Antibody substitutions against a Dyadobacter response regulator receiver domain-containing protein

Target sequence (its residues carry no prefix): MKIPPFEVAIVDDNALVRHATRYMLSNNNINIAFEAENGQDCIEKMQQSSQKPDIIVLDMEMPIMTGFQAAVILKKNWPLTKIIAFSGRDDSESIRDILAAGADFFLSKHSEPAAFISLVRSASGLV

Starting antibody Fv (heavy chain H: and light chain L:, each numbered sequentially): VH: QVQLVQSGGEVKKPGASVKVSCKASGYTFTSYPISWVRQAPGQGLEWMGWINPSSGSTKYAQKVQGRVSMTIDTHTSTANMELRSLRSDDTAVYYCAKNGSKYEWVWFNDGIGVWGQGTTVTVSS VL: DVVMTQSPLSLPVTLGQPASISCRSSQSLLFIEDINFLSWFQQRPGQSPRRLIYKGSNRASGVPDRFSGSGSGTDFTLKISRVEAEDVGVYYCMQYYDSPRTFGGGTKVEIK

The two are predicted to dock like this:
Amino acid sequence: MKIPPFEVAIVDDNALVRHATRYMLSNNNINIAFEAENGQDCIEKMQQSSQKPDIIVLDMEMPIMTGFQAAVILKKNWPLTKIIAFSGRDDSESIRDILAAGADFFLSKHSEPAAFISLVRSASGLV
Amino acid sequence: QVQLVQSGGEVKKPGASVKVSCKASGYTFTSYPISWVRQAPGQGLEWMGWINPSSGSTKYAQKVQGRVSMTIDTHTSTANMELRSLRSDDTAVYYCAKNGSKYEWVWFNDGIGVWGQGTTVTVSS
Amino acid sequence: DVVMTQSPLSLPVTLGQPASISCRSSQSLLFIEDINFLSWFQQRPGQSPRRLIYKGSNRASGVPDRFSGSGSGTDFTLKISRVEAEDVGVYYCMQYYDSPRTFGGGTKVEIK
């Protein structure tokens, strides 16, 4: 029996960030389920998808619908999908609020590239 | 003009602590990480850690973990590094250095940019 | 930790001639496309380090165009097209792809 590929969705309003994230995941043989430009776009794509991503890499500060708002909705409606909150705000209060919103993991946008891939691989072992 | 001006040299005994200060000017202090790097006499460069001036978040090299504290005073635009439980092999020139790019996304990171003039710390009995 | 290995350790050069310094990383520093998380620094005698190159090949502001960085992945080169007297000093590479940031052992450039 072949194991299905692990899939990751990328949610970030910055096109350069989405490009870099896509490149990093692809170079490490991690499949990309979809990309979204904000929380509302992410929710719509989740509603349209027949097979949900295993992980969502979720930017927390976005227009229209923030990552905080999206995490609440995502955890309520699709609790099996893991959320990696990806944030430039990495003080202890911000991290506490992010986790309280429903994020399963936190990664600072100031982390080295190796830390990003390591976290995604670790989280994939839990799915 | 970007400048990092460090505190003067110090002579310490083993077991003591030292605090090196680094006063920044010519840029938005809270936007750029500060690294601390040391250089023992006749030796190469060793990265000790860095601090985010906006949040106070730090990351330390394992070799100095537990003995080092990096802090920020945004009122004076000053970064401080304290090294405790000094040993003779902590004798070095200590540098602060401004990151070349803003503290937003490390994937667009330019690495270490402008360096301070250095602070000589001598640990002898 | 990522080990950075520089060669040569000492590089005597003739004024006006090219110079080349090698830096090898124990793991790939390639981020995306042509961006490698590798910097080069110059430390003149008695001075603090000065950035020359960042992201593998980007020349820092104010650095003369006789300095260039090249390479990708694990192997990197700093070139000085025409060595001048002011280029005497020790040159360091540094990786910032993984924590802790680590430096090469240095290459001392001297005029013969």

All structures and changes in binding described here came from computation, not from experiment.

1. H:N52->K, in CDR-H2, gave a poorer predicted binder than the starting design. The substitution replaced a short, neutral amide with a long, positively charged side chain. Neither design could be placed on the target reliably, so no contact explained the difference. The starting design remained the parent.

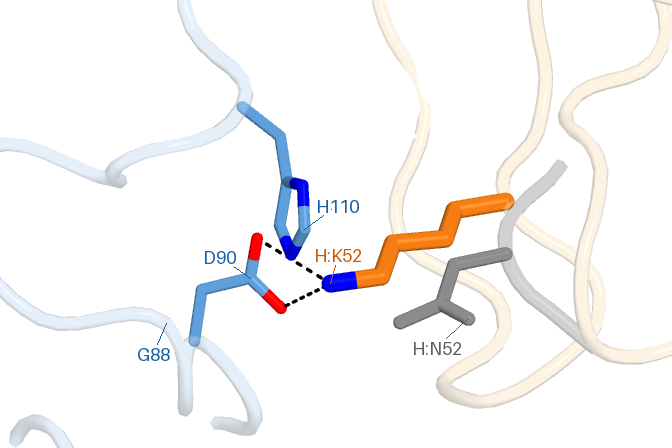
H:N52->K with target G88, D90 and H110; in the close-ups, the old side chain is gray, the new one orange and the target's residues blue. Throughout, dashed lines are the polar contacts of just the one model drawn; the description keeps to bonds found in a majority of the models.

2. H:S55->E in CDR-H2, together with H:Y103->F and H:F108->Y in CDR-H3, was disfavored by the calculation. The set added a negative charge, removed a hydroxyl from one aromatic ring and put one on another. The binding geometry was still uncertain, leaving the cause unknown, and the parent was kept.

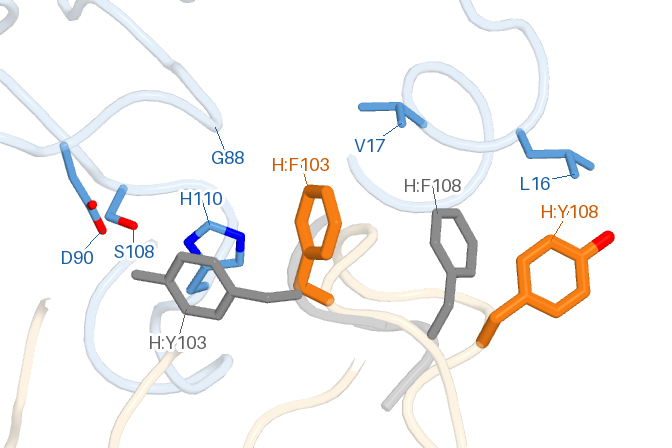
H:Y103->F and H:F108->Y with target L16, V17, G88, D90, S108 and H110.

3. For H:E104->G in CDR-H3, L:L30->Q in CDR-L1 and L:R101->Y in CDR-L3, the predicted effect was negative. Two charges disappeared, and glycine may have made CDR-H3 more flexible. With no dependable model of the complex, these possibilities could not be separated. None of the substitutions was retained.

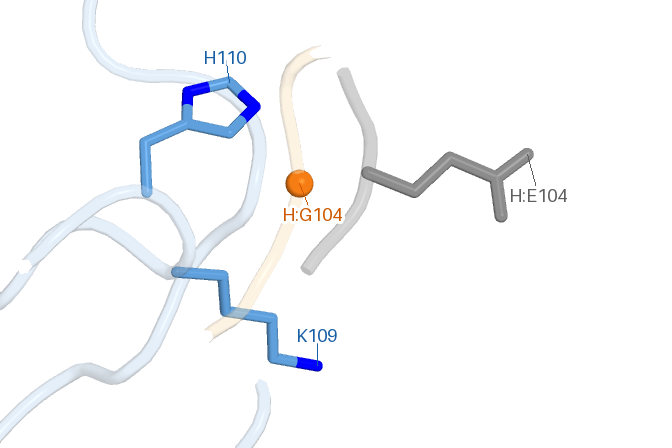
H:E104->G with target K109 and H110.

4. Combining H:S55->D in CDR-H2 with L:Y97->N in CDR-L3 produced a poorer predicted binder. As in step 2, H:S55 became acidic, and this time an aromatic ring was also given up for a small amide. There were again no trustworthy contacts to interpret, and the starting design stayed the parent.

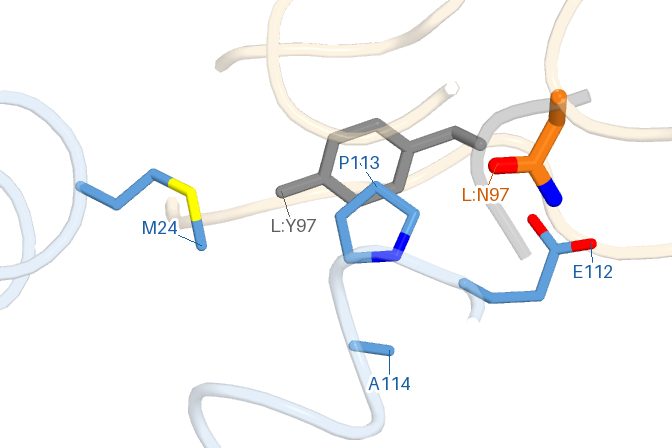
L:Y97->N with target M24, E112, P113 and A114.

5. H:S57->F, in CDR-H2, was favored by the calculation. The antibody now settled into a defined position, with the new ring lying against target D90, I95 and S108. Phenylalanine offers a broad nonpolar face that serine lacks, and covering the helix residue I95 and its neighbors plausibly helped anchor the loop. Because it was made alone, this substitution could be credited with the gain. The variant became the parent.

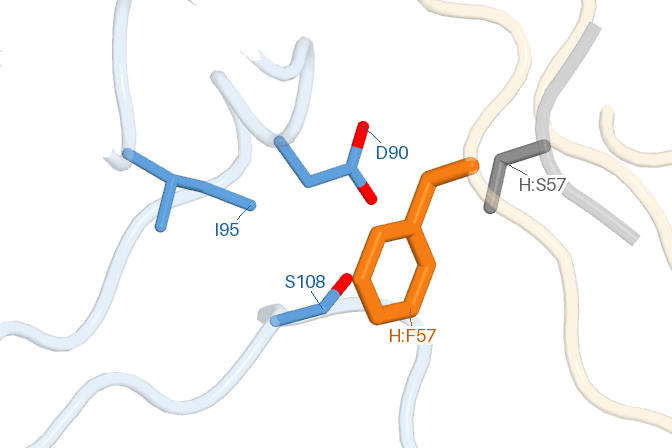
H:S57->F with target D90, I95 and S108.

6. The predicted effect of H:W50->L, in CDR-H2, was negative. Tryptophan had rested against target H110 and hydrogen-bonded to E112, whereas leucine, smaller and without a side-chain donor, kept no consistent contact. H:F57 also lost its hold on I95 and S108, suggesting that the tryptophan helped seat the whole loop. A new salt bridge from H:K59 to E112 and new contacts from L:F31 to P113 and L:I32 to A20 evidently did not compensate. H:W50 was kept.

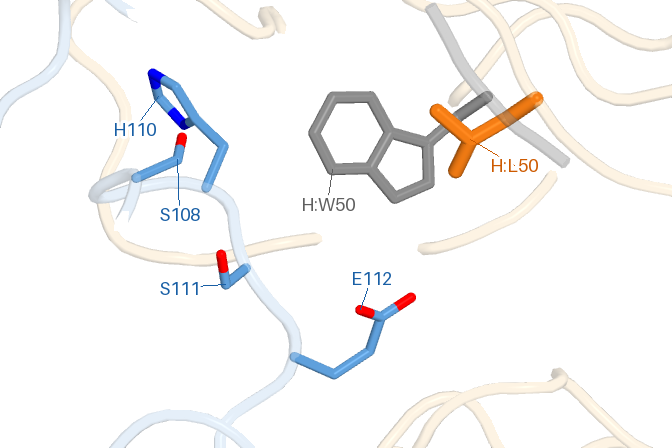
H:W50->L with target S108, H110, S111 and E112.

7. L:D98->V and L:R101->N, both in CDR-L3, left predicted binding essentially unchanged. Valine touched target A114 just as aspartate had, while asparagine replaced the arginine's salt bridge to E112 with a hydrogen bond. A neutral polar partner for E112 may therefore have been adequate, although opposing effects of the two substitutions could also have cancelled. The parent was retained.

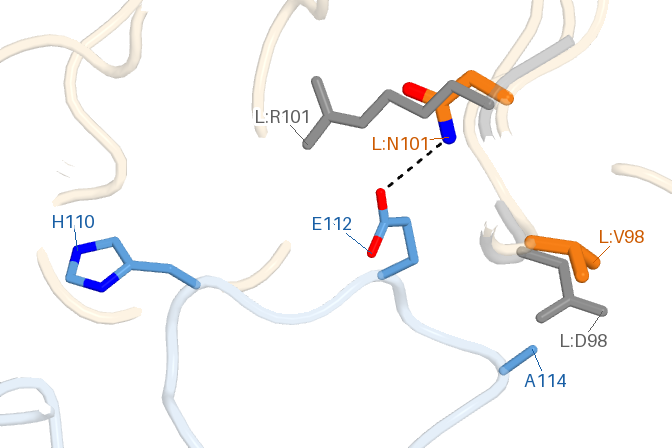
L:D98->V and L:R101->N with target H110, E112 and A114.

8. H:F108->V in CDR-H3, paired with L:S99->R in CDR-L3, was strongly disfavored by the calculation. In the parent, H:F108 leaned on target L16 and L:S99 only grazed E112; the variant could no longer be positioned with confidence. Valine may have been too short to reach L16, or arginine too bulky for its site despite the nearby acid. Both substitutions were discarded.

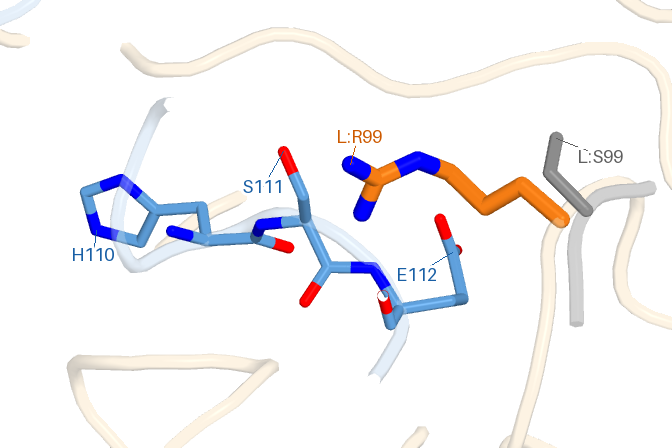
L:S99->R, with the variant overlaid on the parent's pose, beside target H110, S111 and E112.

9. L:F37->E in CDR-L1 and L:S99->P in CDR-L3 together made a much poorer predicted binder. L:F37 had covered target P113, and after the substitutions the model lost its defined binding mode. A carboxylate is a poor match for a nonpolar proline ring, and a new proline could have distorted CDR-L3. Either might have been responsible, and the parent stood.

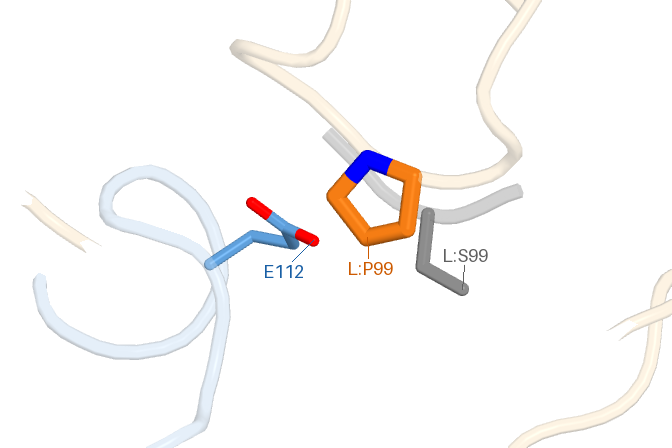
L:S99->P with target E112.

10. With H:N52->T in CDR-H2 and L:D98->S in CDR-L3, the predicted effect was negative. Asparagine had hydrogen-bonded to target D90, but the shorter threonine lay against H110 instead. Serine merely brushed E112 and A114, where aspartate had made firmer contact with A114. Since lysine had also fared poorly in step 1, the amide of H:N52 seemed well matched to this site, though the light-chain substitution may have shared the cost. Neither was carried forward.

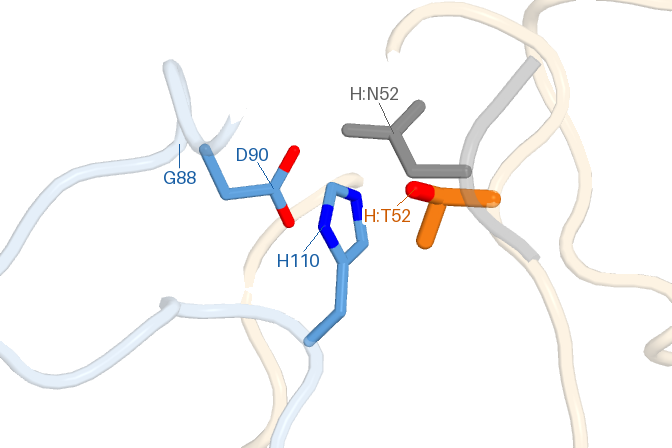
H:N52->T with target G88, D90 and H110.

11. L:S99->N, in CDR-L3, was about neutral in the calculation. Like serine, asparagine made only glancing contact with target E112, and a new contact between L:F31 and P113 brought no clear benefit. The position apparently tolerated a small polar residue, which left open whether arginine and proline had done harm in steps 8 and 9. The step 5 design remained the parent.

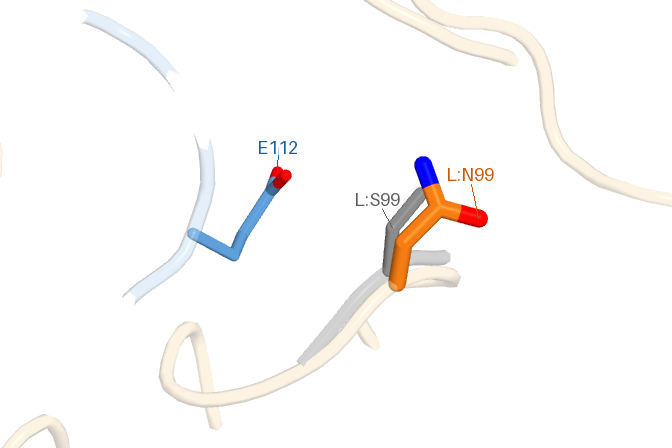
L:S99->N with target E112.

12. L:E33->Y and L:D34->N in CDR-L1, with L:Y97->F in CDR-L3, yielded a better predicted binder. L:E33 had formed a backbone hydrogen bond with target Y23; the tyrosine instead lay along L16 and H19 and hydrogen-bonded to H19. Position L:34 had no lasting contact before or after. L:F97 preserved the contacts with P113 and A114, including the backbone-to-backbone hydrogen bond to A114, and also reached M24. Elsewhere, L:F31 gained contact with Y23 and L:I32 with A20, while H:W105 left V17. Broader nonpolar coverage of the target helix was a likely reason for the gain, but no substitution was tested alone. All three entered the parent.

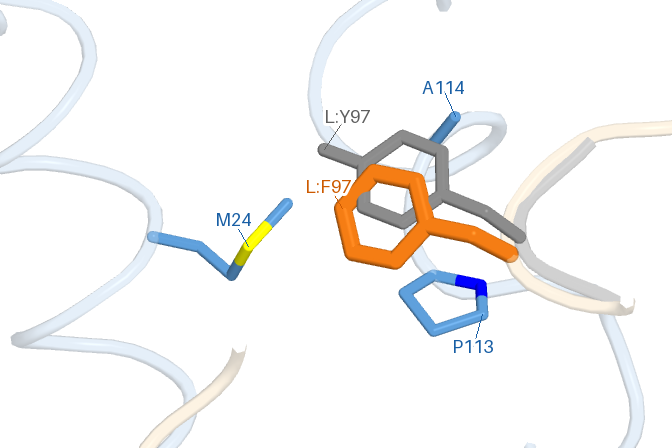
L:Y97->F with target M24, P113 and A114.

13. The calculation favored H:P33->D in CDR-H1 combined with H:V106->M in CDR-H3. Proline had made no persistent contact, whereas aspartate sat against target H110 and hydrogen-bonded to it, a natural pairing of carboxylate and imidazole. Valine had touched K109 and H110, and the longer, flexible methionine reached P113 instead. The new polar bond, the new nonpolar contact or both may have helped, and the pair was carried forward.

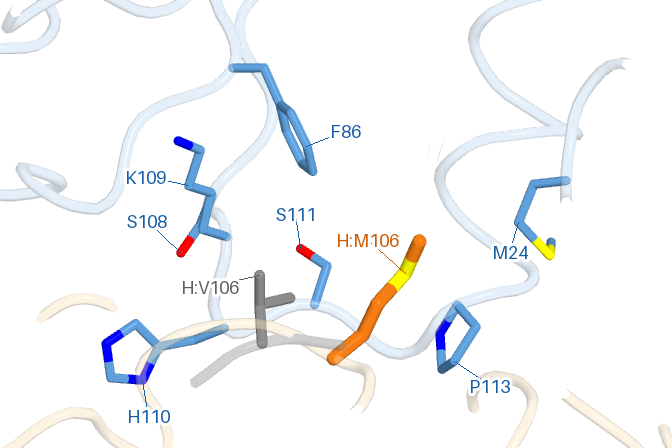
H:V106->M with target M24, F86, S108, K109, H110, S111 and P113.

14. For H:Y103->N and H:W105->M in CDR-H3, with L:I32->F in CDR-L1, the predicted effect was positive. Tyrosine had simply rested on target H110; asparagine kept that contact and added hydrogen bonds, including one involving the backbone. H:W105 had touched V17 and A20 in this parent, and methionine reached V17, F86 and K109. L:F32 extended the isoleucine's coverage of A20 and Y23 to L16 and H19, although L:Y33 lost its hydrogen bond to H19. Polar pairing at H110 and a wider ring on the helix plausibly outweighed that loss, but their shares were unresolved. All three substitutions were kept.

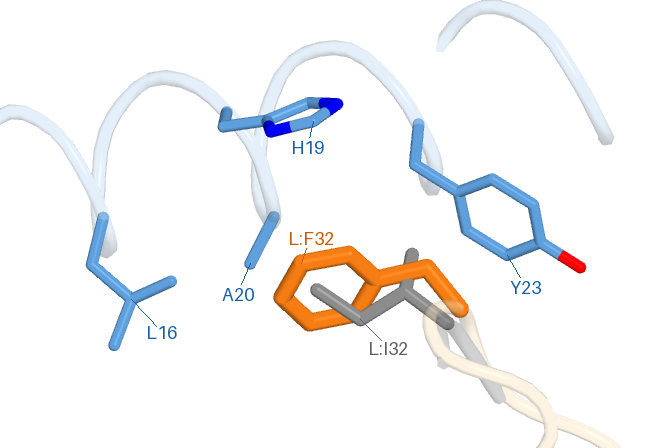
L:I32->F with target L16, H19, A20 and Y23.

The step 14 design was the best overall and a far better predicted binder than the start, with a confidently modelled interface. It carried H:P33->D, H:S57->F, H:Y103->N, H:W105->M, H:V106->M, L:I32->F, L:E33->Y, L:D34->N and L:Y97->F.

Final sequence: VH: QVQLVQSGGEVKKPGASVKVSCKASGYTFTSYDISWVRQAPGQGLEWMGWINPSSGFTKYAQKVQGRVSMTIDTHTSTANMELRSLRSDDTAVYYCAKNGSKNEMMWFNDGIGVWGQGTTVTVSS VL: DVVMTQSPLSLPVTLGQPASISCRSSQSLLFFYNINFLSWFQQRPGQSPRRLIYKGSNRASGVPDRFSGSGSGTDFTLKISRVEAEDVGVYYCMQYFDSPRTFGGGTKVEIK

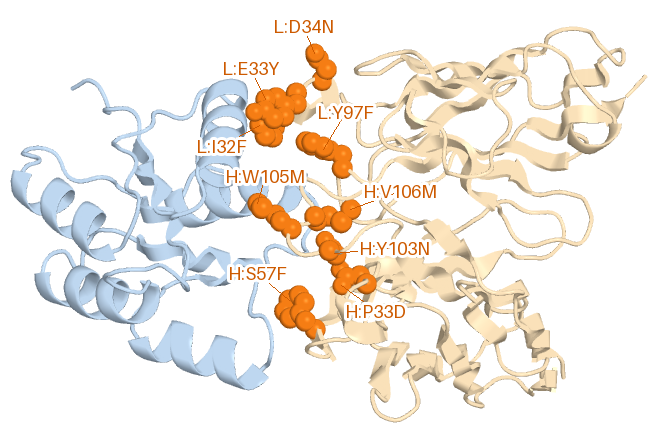
The whole final complex, with the target pale blue, the antibody pale orange and side chains that differ from the start shown as orange spheres.

The predictions favored aromatic and other nonpolar side chains across the target helix from L16 to M24 and the adjoining F86, P113 and F116. L:F31, L:F32, L:Y33, H:M105, H:W107 and H:F108 covered the helix, with H:M105 and H:W107 also reaching F86. H:W107, L:F37 and L:F97 met P113, and L:F97 and L:D98 touched A114. On the patch formed by D90, I95, F106 and S108, the calculation favored a ring at H:57, the only gain traced to a single substitution.

At the target's loops, the predictions favored hydrogen-bonding partners. H:D33, H:N52 and H:N103 bonded to H110, H:N52 and H:S55 to D90, and H:W50 and L:R101 to E112, while H:M106 paired its backbone with that of K109.

The clearest things to avoid, by the calculation, were leucine in place of H:W50 and lysine in place of H:N52. Less certainly, because they came in combinations, the predictions argued against trading the rings at H:108, L:37 and L:97 for small or charged residues, against arginine or proline at L:99, and against acids at H:55, which might be repelled by target D90 and D91.